A cysteine followed by a proline, at the point where a loop runs into a helix, marked the site on the target, the sulfurtransferase TusA from Bacillales. In TusA proteins this conserved cysteine carries sulfur between partner enzymes. The binder was a nanobody, numbered here sequentially along its chain and not by an antibody scheme.

Target sequence: MNIDLQLDAKGLACPMPIVRTKKAIDTLEAGQILEVTVTDKGSLADIPAWANASKNTILSQEVNGEEITFTIQKG

Starting nanobody: QLQLVESGGGLVQAGGSLRLSCTASGSPYVMGWFRQGPGKEREFVAVIFVGDGSTYYVDSVKGRFTISRDNAKNTLYLQMNSLKSEDTAVYYCAATESIDEDLGYWGKGTRVTVSS

Every structure here was predicted, and every verdict on binding was computed from those modelled interfaces, with nothing measured.

Beside the target's Cys14 and Pro15 lay a hydrophobic surface made of Met16, Ile18, Val19 and Trp50, edged by the charged Arg20, Lys22, Lys23 and Asp26. The starting nanobody covered Pro15 with its Phe34, Phe44 and Leu103, and Val19 with its Val30, Phe49 and Ile99. Its Tyr56 lay against the target's Ile18 and Trp50, and its Asp52 paired with Lys22. All substitutions were in the nanobody, and each step was compared with the running best.

The first step changed Val30, which rested on the target's Val19, to Phe. Predicted affinity was much higher, and this became the running best. The ring reached target Pro15 as well as Val19, and the pose shifted. The nanobody's Phe34 gained Cys14 and Ile18, its Phe44 left Cys14 and Pro15 for Ile18, and its Tyr56 let go of Ile18. The larger side chain probably covered a hydrophobic patch that valine could only partly reach.

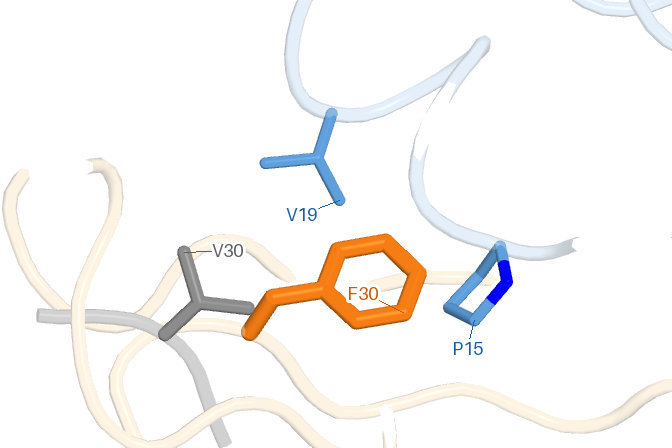
Val30 to Phe beside target Pro15 and Val19, with the old side chain gray, the new one orange and target residues blue. Only one of the repeated predictions is pictured each time, with dashes for its possible hydrogen bonds; a bond that most other predictions lack is treated as absent in the text.

The second step combined Phe49 to Trp, Ile99 to Asp and Asp102 to Met. On the target, Phe49 had contacted Val19 and Lys22, Ile99 had leaned on Lys23, and Asp102 had touched Leu12 while pairing with Arg20. Predicted binding was reduced, and the set was dropped. Trp49 exchanged Val19 for Ile18, and Met102 lost the salt bridge. Asp99 formed one with Lys23, but the nanobody's Asp100 lost its own to that lysine, and its Trp106 came off Pro15. Any of the three substitutions could have been responsible.

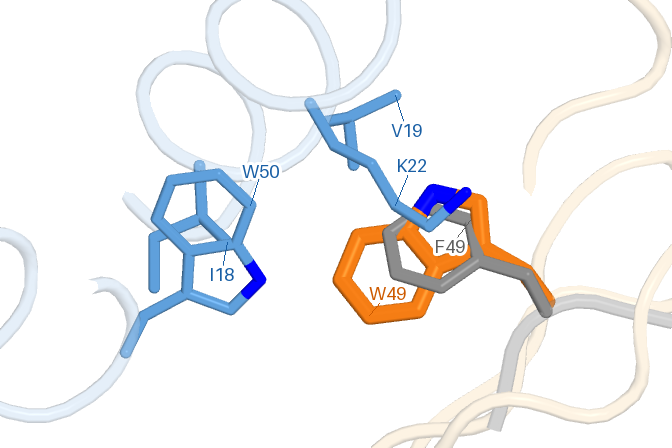
Phe49 to Trp, with target Ile18, Val19, Lys22 and Trp50.

Next came Asp52 to Thr. The aspartate had formed a salt bridge with target Lys22 while sitting near the like charge of Asp26. The substitution was predicted to impair binding severely and was discarded. The nanobody could no longer be placed reliably on the target, so there were no new contacts to read. The attraction to Lys22 presumably mattered more than any repulsion from Asp26.

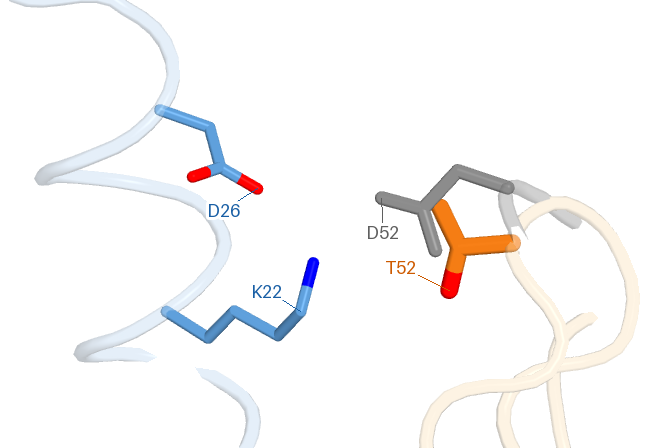
Asp52 to Thr, with target Lys22 and Asp26.

Step four changed Asp102, which touched target Leu12 and paired with Arg20, to Glu. Predicted binding was essentially unchanged, and the aspartate stayed. Glu102 kept the Leu12 contact but made no salt bridge, suggesting that this particular ion pair contributed little.

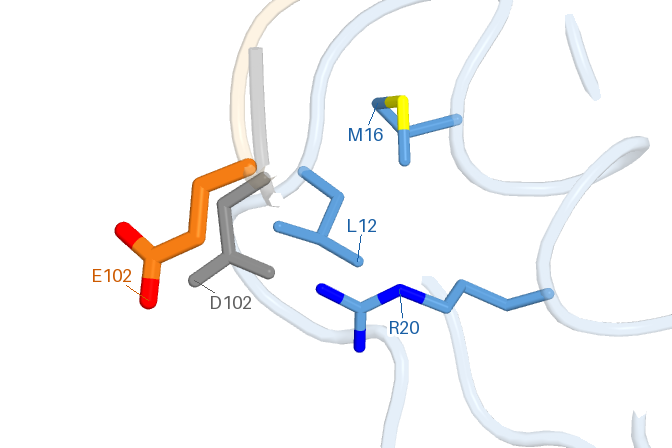
Asp102 to Glu, near target Leu12, Met16 and Arg20.

In step five the substitution was Phe49 to Ile, replacing the ring that lay across target Val19 and Lys22. Predicted affinity was far lower, and Phe49 was retained. No trustworthy arrangement of the complex emerged. Hydrophobicity alone seemed insufficient here, perhaps because a short, branched side chain could not offer a flat face to the valine and the lysine's aliphatic stem.

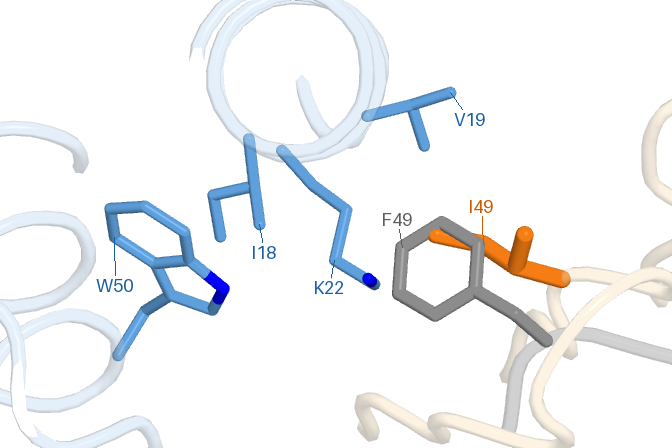
Phe49 to Ile, among target Ile18, Val19, Lys22 and Trp50.

Step six brought together Phe30 to Val, Thr96 to Leu and Leu103 to Phe. Phe30 had covered target Pro15 and Val19, Thr96 had grazed those two and Met16, and Leu103 had just reached Met16. Predicted affinity stayed about level, so the running best stood. Val30 and Leu96 made only glancing contacts, whereas Phe103 settled on Met16. In a shifted pose, the nanobody's Phe34 lost Cys14 and Ile18, while its Tyr29 met Lys23 and hydrogen-bonded to Asp26. Such gains may have offset the missing ring at position 30.

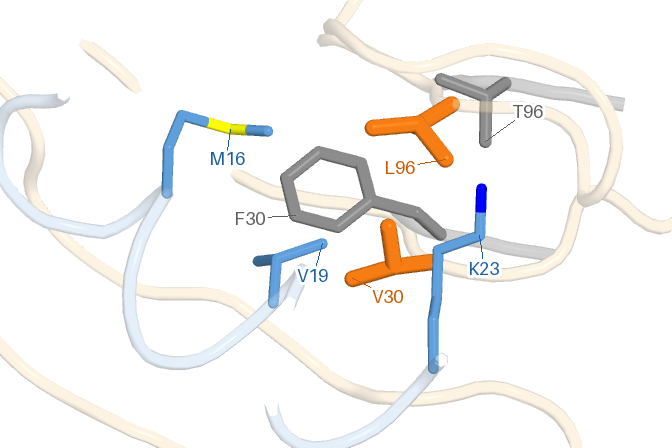
Thr96 to Leu and Phe30 to Val, with the old binder overlaid on the new pose, near target Met16, Val19 and Lys23.

Step seven changed only Thr96 to Tyr, where the threonine had lightly brushed target Pro15, Met16 and Val19. This was predicted to impair binding and was not kept. Tyr96 pressed more fully against Met16 and Val19, but the nanobody's Asp100 lost its salt bridge to Lys23. The bulky ring may have disturbed the rest of its loop.

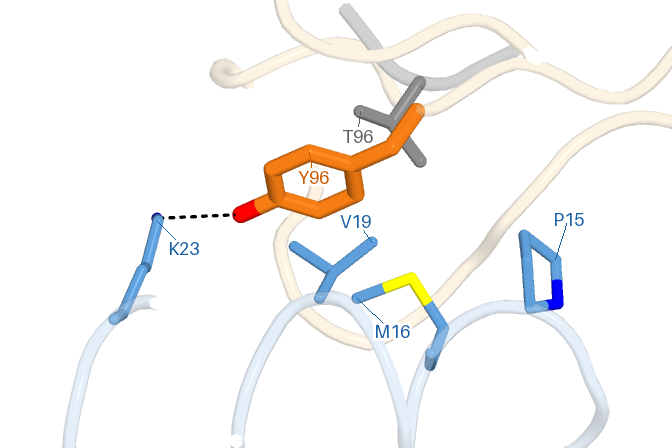
Thr96 to Tyr, with target Pro15, Met16, Val19 and Lys23.

Phe49 to Tyr followed, adding a hydroxyl to the ring that sat on target Val19 and Lys22. Predicted binding was sharply reduced, and the phenylalanine stayed. Tyr49 kept both partners, yet the nanobody's Phe34 and Phe44 lost Ile18, and Phe44 also lost a backbone hydrogen bond to target Asp46. Accommodating a polar group in this snug spot probably loosened the neighbouring packing.

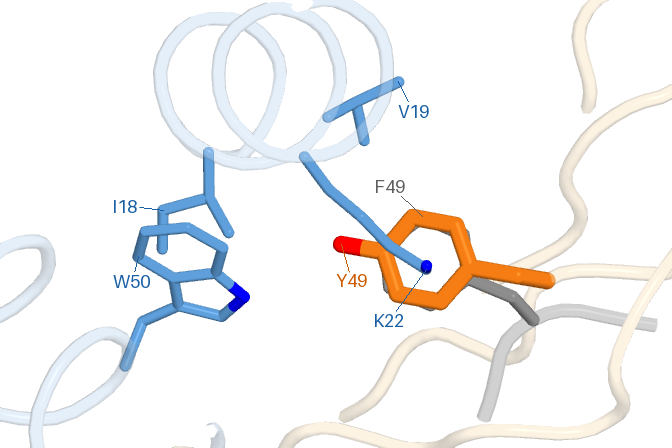
Phe49 to Tyr, beside target Ile18, Val19, Lys22 and Trp50.

Step nine comprised Thr55 to Ile, Glu101 to Gln and Leu103 to Tyr. Thr55 had made no lasting contact with the target, Glu101 had skimmed its Met16 and Arg20, and Leu103 only Met16. Predicted binding was improved, and all three entered the running best. Gln101 lay against Met16 and made a backbone hydrogen bond to Arg20, Tyr103 grazed Ala13 and Met16, and Ile55 still had no steady partner. The nanobody's Tyr29 and Thr96 closed onto Val19 and Pro15 respectively, although its Asp100 and Asp102 lost their salt bridges. Closer packing along the helix plausibly outweighed those losses, but no single substitution could be credited.

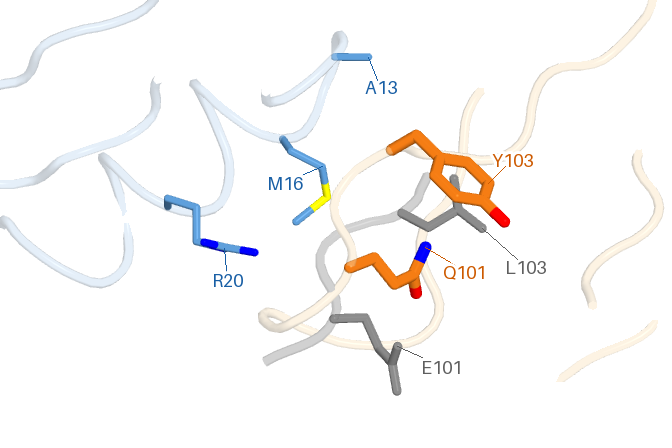
Glu101 to Gln and Leu103 to Tyr, with target Ala13, Met16 and Arg20.

The tenth step made Phe30 to Val, Ile55 to Thr, Gln101 to Glu and Tyr103 to Phe. Phe30 had held target Pro15 and Val19, Gln101 had engaged Met16 and Arg20, Tyr103 had brushed Ala13 and Met16, and Ile55 had been free. Predicted affinity came out much lower, and none was kept. The pose moved, Val30 and Glu101 were left with marginal contacts, and the nanobody's Phe34 lost Cys14 and Ile18. Phe103 did lie on Pro15 and Met16, but apparently this was too little compensation.

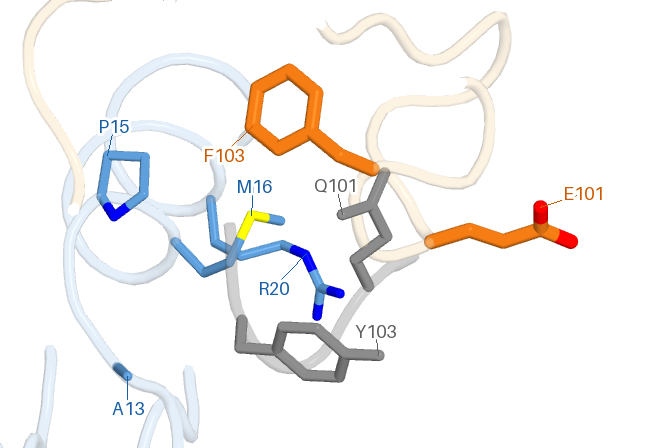
Gln101 to Glu and Tyr103 to Phe, with target Ala13, Pro15, Met16 and Arg20.

Step eleven joined Phe30 to Tyr, Tyr56 to Phe and Asp100 to Thr. On the target, Phe30 had covered Pro15 and Val19, Tyr56 had nestled among Lys22, Trp50, Ala53 and Ser54, and Asp100 had made a backbone hydrogen bond to Arg20. The combination was predicted to impair binding and was set aside. All three replacements kept those contacts, which therefore explained little. The only new feature was the nanobody's Lys62 approaching the like charge of target Lys55.

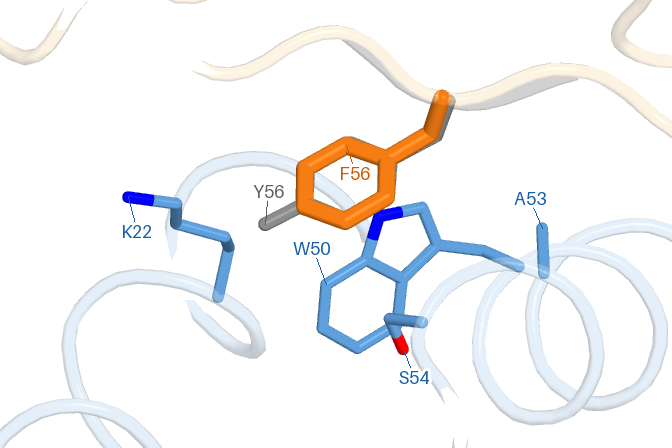
Tyr56 to Phe, among target Lys22, Trp50, Ala53 and Ser54.

In step twelve Asp100, with its backbone hydrogen bond to target Arg20, was changed to His. Predicted affinity was higher, and His100 was carried forward. The histidine scarcely reached Arg20, the nanobody's Phe44 lost Ala53, and its Lys62 again neared target Lys55, so that approach was evidently tolerable. The contacts did not account for the gain, which might have come from the loop's altered charge or shape.

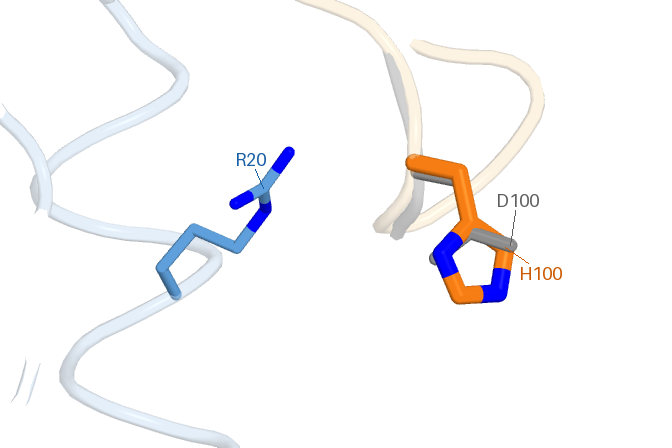
Asp100 to His, beside target Arg20.

Step thirteen consisted of Phe30 to Val, His100 to Asp, Gln101 to Glu and Tyr103 to Leu. Phe30 had sat on target Pro15 and Val19 and Gln101 had engaged Met16 and Arg20, while His100 and Tyr103 had made only light contacts. Predicted binding was greatly reduced, leaving the running best in place. Val30 kept only Val19, Glu101 lost the hydrogen bond, and Leu103 rested on Met16. The nanobody's Tyr29, Phe34 and Phe44 each lost a hydrophobic partner, so thinner coverage of the patch was the likely cause.

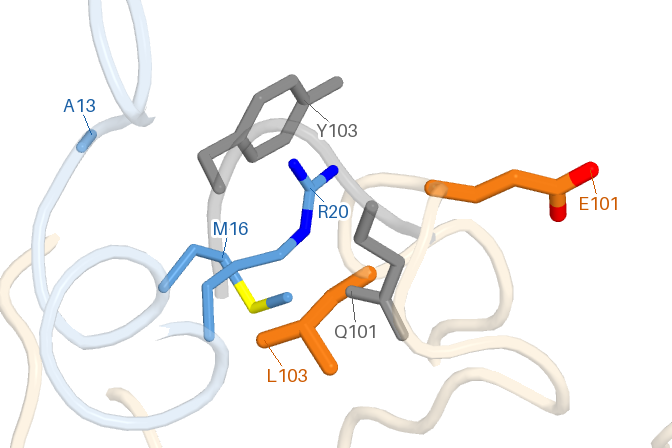
Gln101 to Glu and Tyr103 to Leu, near target Ala13, Met16 and Arg20.

Then came Thr96 to Leu, Ile99 to Val, Gln101 to Glu and Tyr103 to Phe. On the target, Thr96 had contacted Pro15 and Met16, and Ile99 had spanned Val19 and Lys23 with a backbone bond to Arg20. Gln101 had lain on Met16, which Tyr103 grazed. Predicted affinity was lower, and the set was dropped. Leu96 traded Pro15 for Val19, Val99 lost Val19, and Glu101 lost Met16. The nanobody's Asp102 regained its salt bridge to Arg20 but gave up a main-chain hydrogen bond with Ala13. The recovered ion pair seemed a poor exchange for these losses.

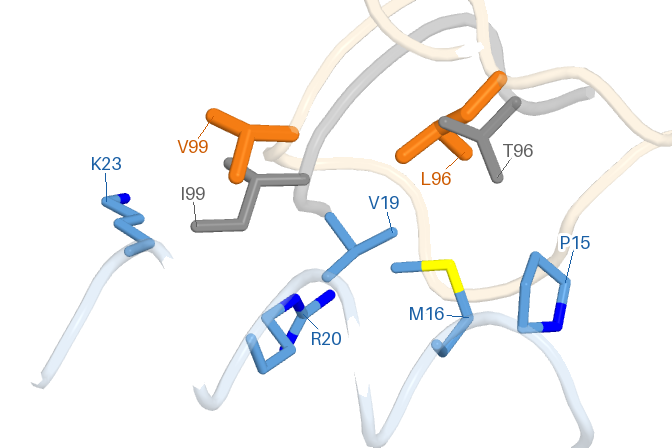
Ile99 to Val and Thr96 to Leu, with target Pro15, Met16, Val19, Arg20 and Lys23.

Step fifteen changed Gly51, which had no stable contact with the target, to Ser. This made no appreciable difference to predicted binding, and glycine remained. The serine found no partner either, which probably explained the indifference.

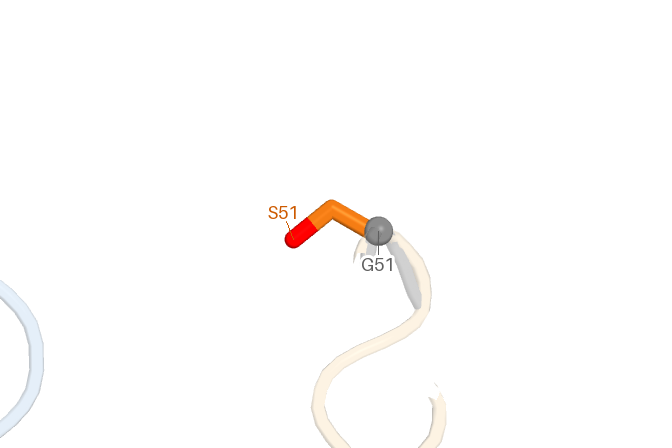
Gly51 to Ser, with no target residue near enough to be drawn.

Step sixteen combined Phe30 to Trp, Ser98 to Arg and Gln101 to Glu. Phe30 had covered target Pro15 and Val19, Ser98 had skimmed Met16, and Gln101 had rested on Met16 while bonding to Arg20. Together they were predicted to impair binding strongly, and none was adopted. Trp30 and Arg98 kept their predecessors' contacts, but Glu101 came off Met16, and the nanobody's Phe44 and Thr96 lost Trp50 and Pro15 respectively. The indole may have been too large, though its effect could not be separated from the two charge changes.

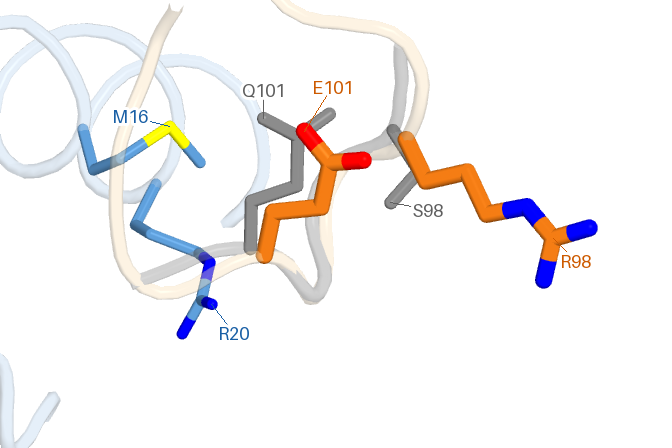
Gln101 to Glu and Ser98 to Arg, beside target Met16 and Arg20.

In step seventeen the substitutions were Tyr29 to Asp, Gln101 to Ile and Gly104 to Phe. Tyr29 had leaned on target Val19, Gln101 had engaged Met16 and Arg20, and Gly104 had lain just within reach of Cys14, Pro15 and Met16. Predicted affinity was far lower, and the running best held. Phe104 covered Pro15 and Met16, but the nanobody's Thr96 lost those same residues. Asp29 had no steady partner, and Ile101 merely brushed Met16. The new ring seemingly displaced existing packing while useful contacts disappeared nearby.

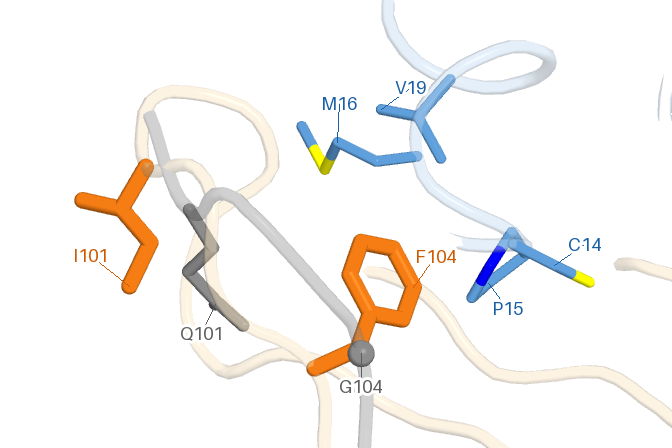
Gly104 to Phe and Gln101 to Ile, with target Cys14, Pro15, Met16 and Val19.

Step eighteen brought Pro28 to Val, Met31 to Gln, Asp102 to Lys and Tyr103 to Arg. Neither Pro28 nor Met31 had touched the target consistently. Asp102 had contacted its Leu12 and shared a main-chain hydrogen bond with Ala13, and Tyr103 had grazed Ala13 and Met16. Predicted binding was improved, and all four were kept. Each new residue reproduced the old contacts or lack of them, while the nanobody's Ile99 and Gln101 lost their backbone bonds to Arg20. The contacts thus offered no explanation, leaving added positive charge or altered loop conformation as possibilities.

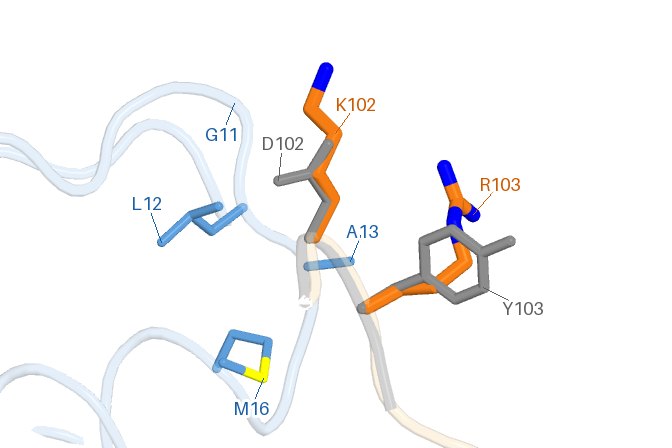
Asp102 to Lys and Tyr103 to Arg, near target Gly11, Leu12, Ala13 and Met16.

That design was the best overall, with a confidently modelled interface and much higher predicted affinity than the start. It differed from the starting nanobody in carrying Val28, Phe30, Gln31, Ile55, His100, Gln101, Lys102 and Arg103.

Final nanobody: QLQLVESGGGLVQAGGSLRLSCTASGSVYFQGWFRQGPGKEREFVAVIFVGDGSIYYVDSVKGRFTISRDNAKNTLYLQMNSLKSEDTAVYYCAATESIHQKRGYWGKGTRVTVSS

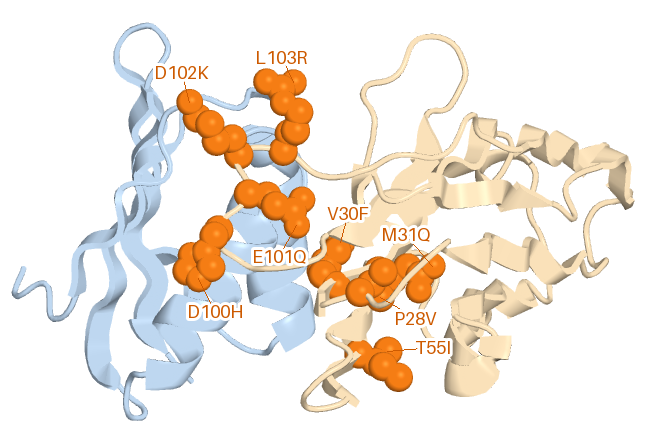
The whole final complex, with the target pale blue, the binder pale orange and side chains that differ from the start as orange spheres.

The predictions favored a binder that covered the target's hydrophobic patch with closely fitted aromatic rings. The nanobody's Phe30, over Pro15 and Val19, gave the largest predicted gain from a single substitution, and Tyr or Trp there appeared only in combinations that fared worse. Position 49 wanted Phe against Val19 and Lys22, with Ile and Tyr each costly, and position 52 wanted its Asp paired with Lys22. The nanobody's Phe34 and Trp106 enclosed Cys14 and Pro15, its Phe44 and Tyr56 flanked Trp50, and its Asp59 hydrogen-bonded to target Asn52, though none of these was tested alone.

In the nanobody's long loop, the favored set was a small Thr96, a hydrophobic Ile99 across Val19 and Lys23, His in place of Asp at 100, and a neutral Gln101 on Met16, with the evidence for 99 and 101 coming only from grouped substitutions. Position 102 contacted Leu12 and the Ala13 backbone with either charge, and the loop's salt bridges to Arg20 and Lys23 appeared dispensable. The predictions argued against breaking the Lys22 salt bridge, reshaping the ring at 49, placing a bulky ring at 96 and, less certainly, adding acidic residues at 29, 99 or 101.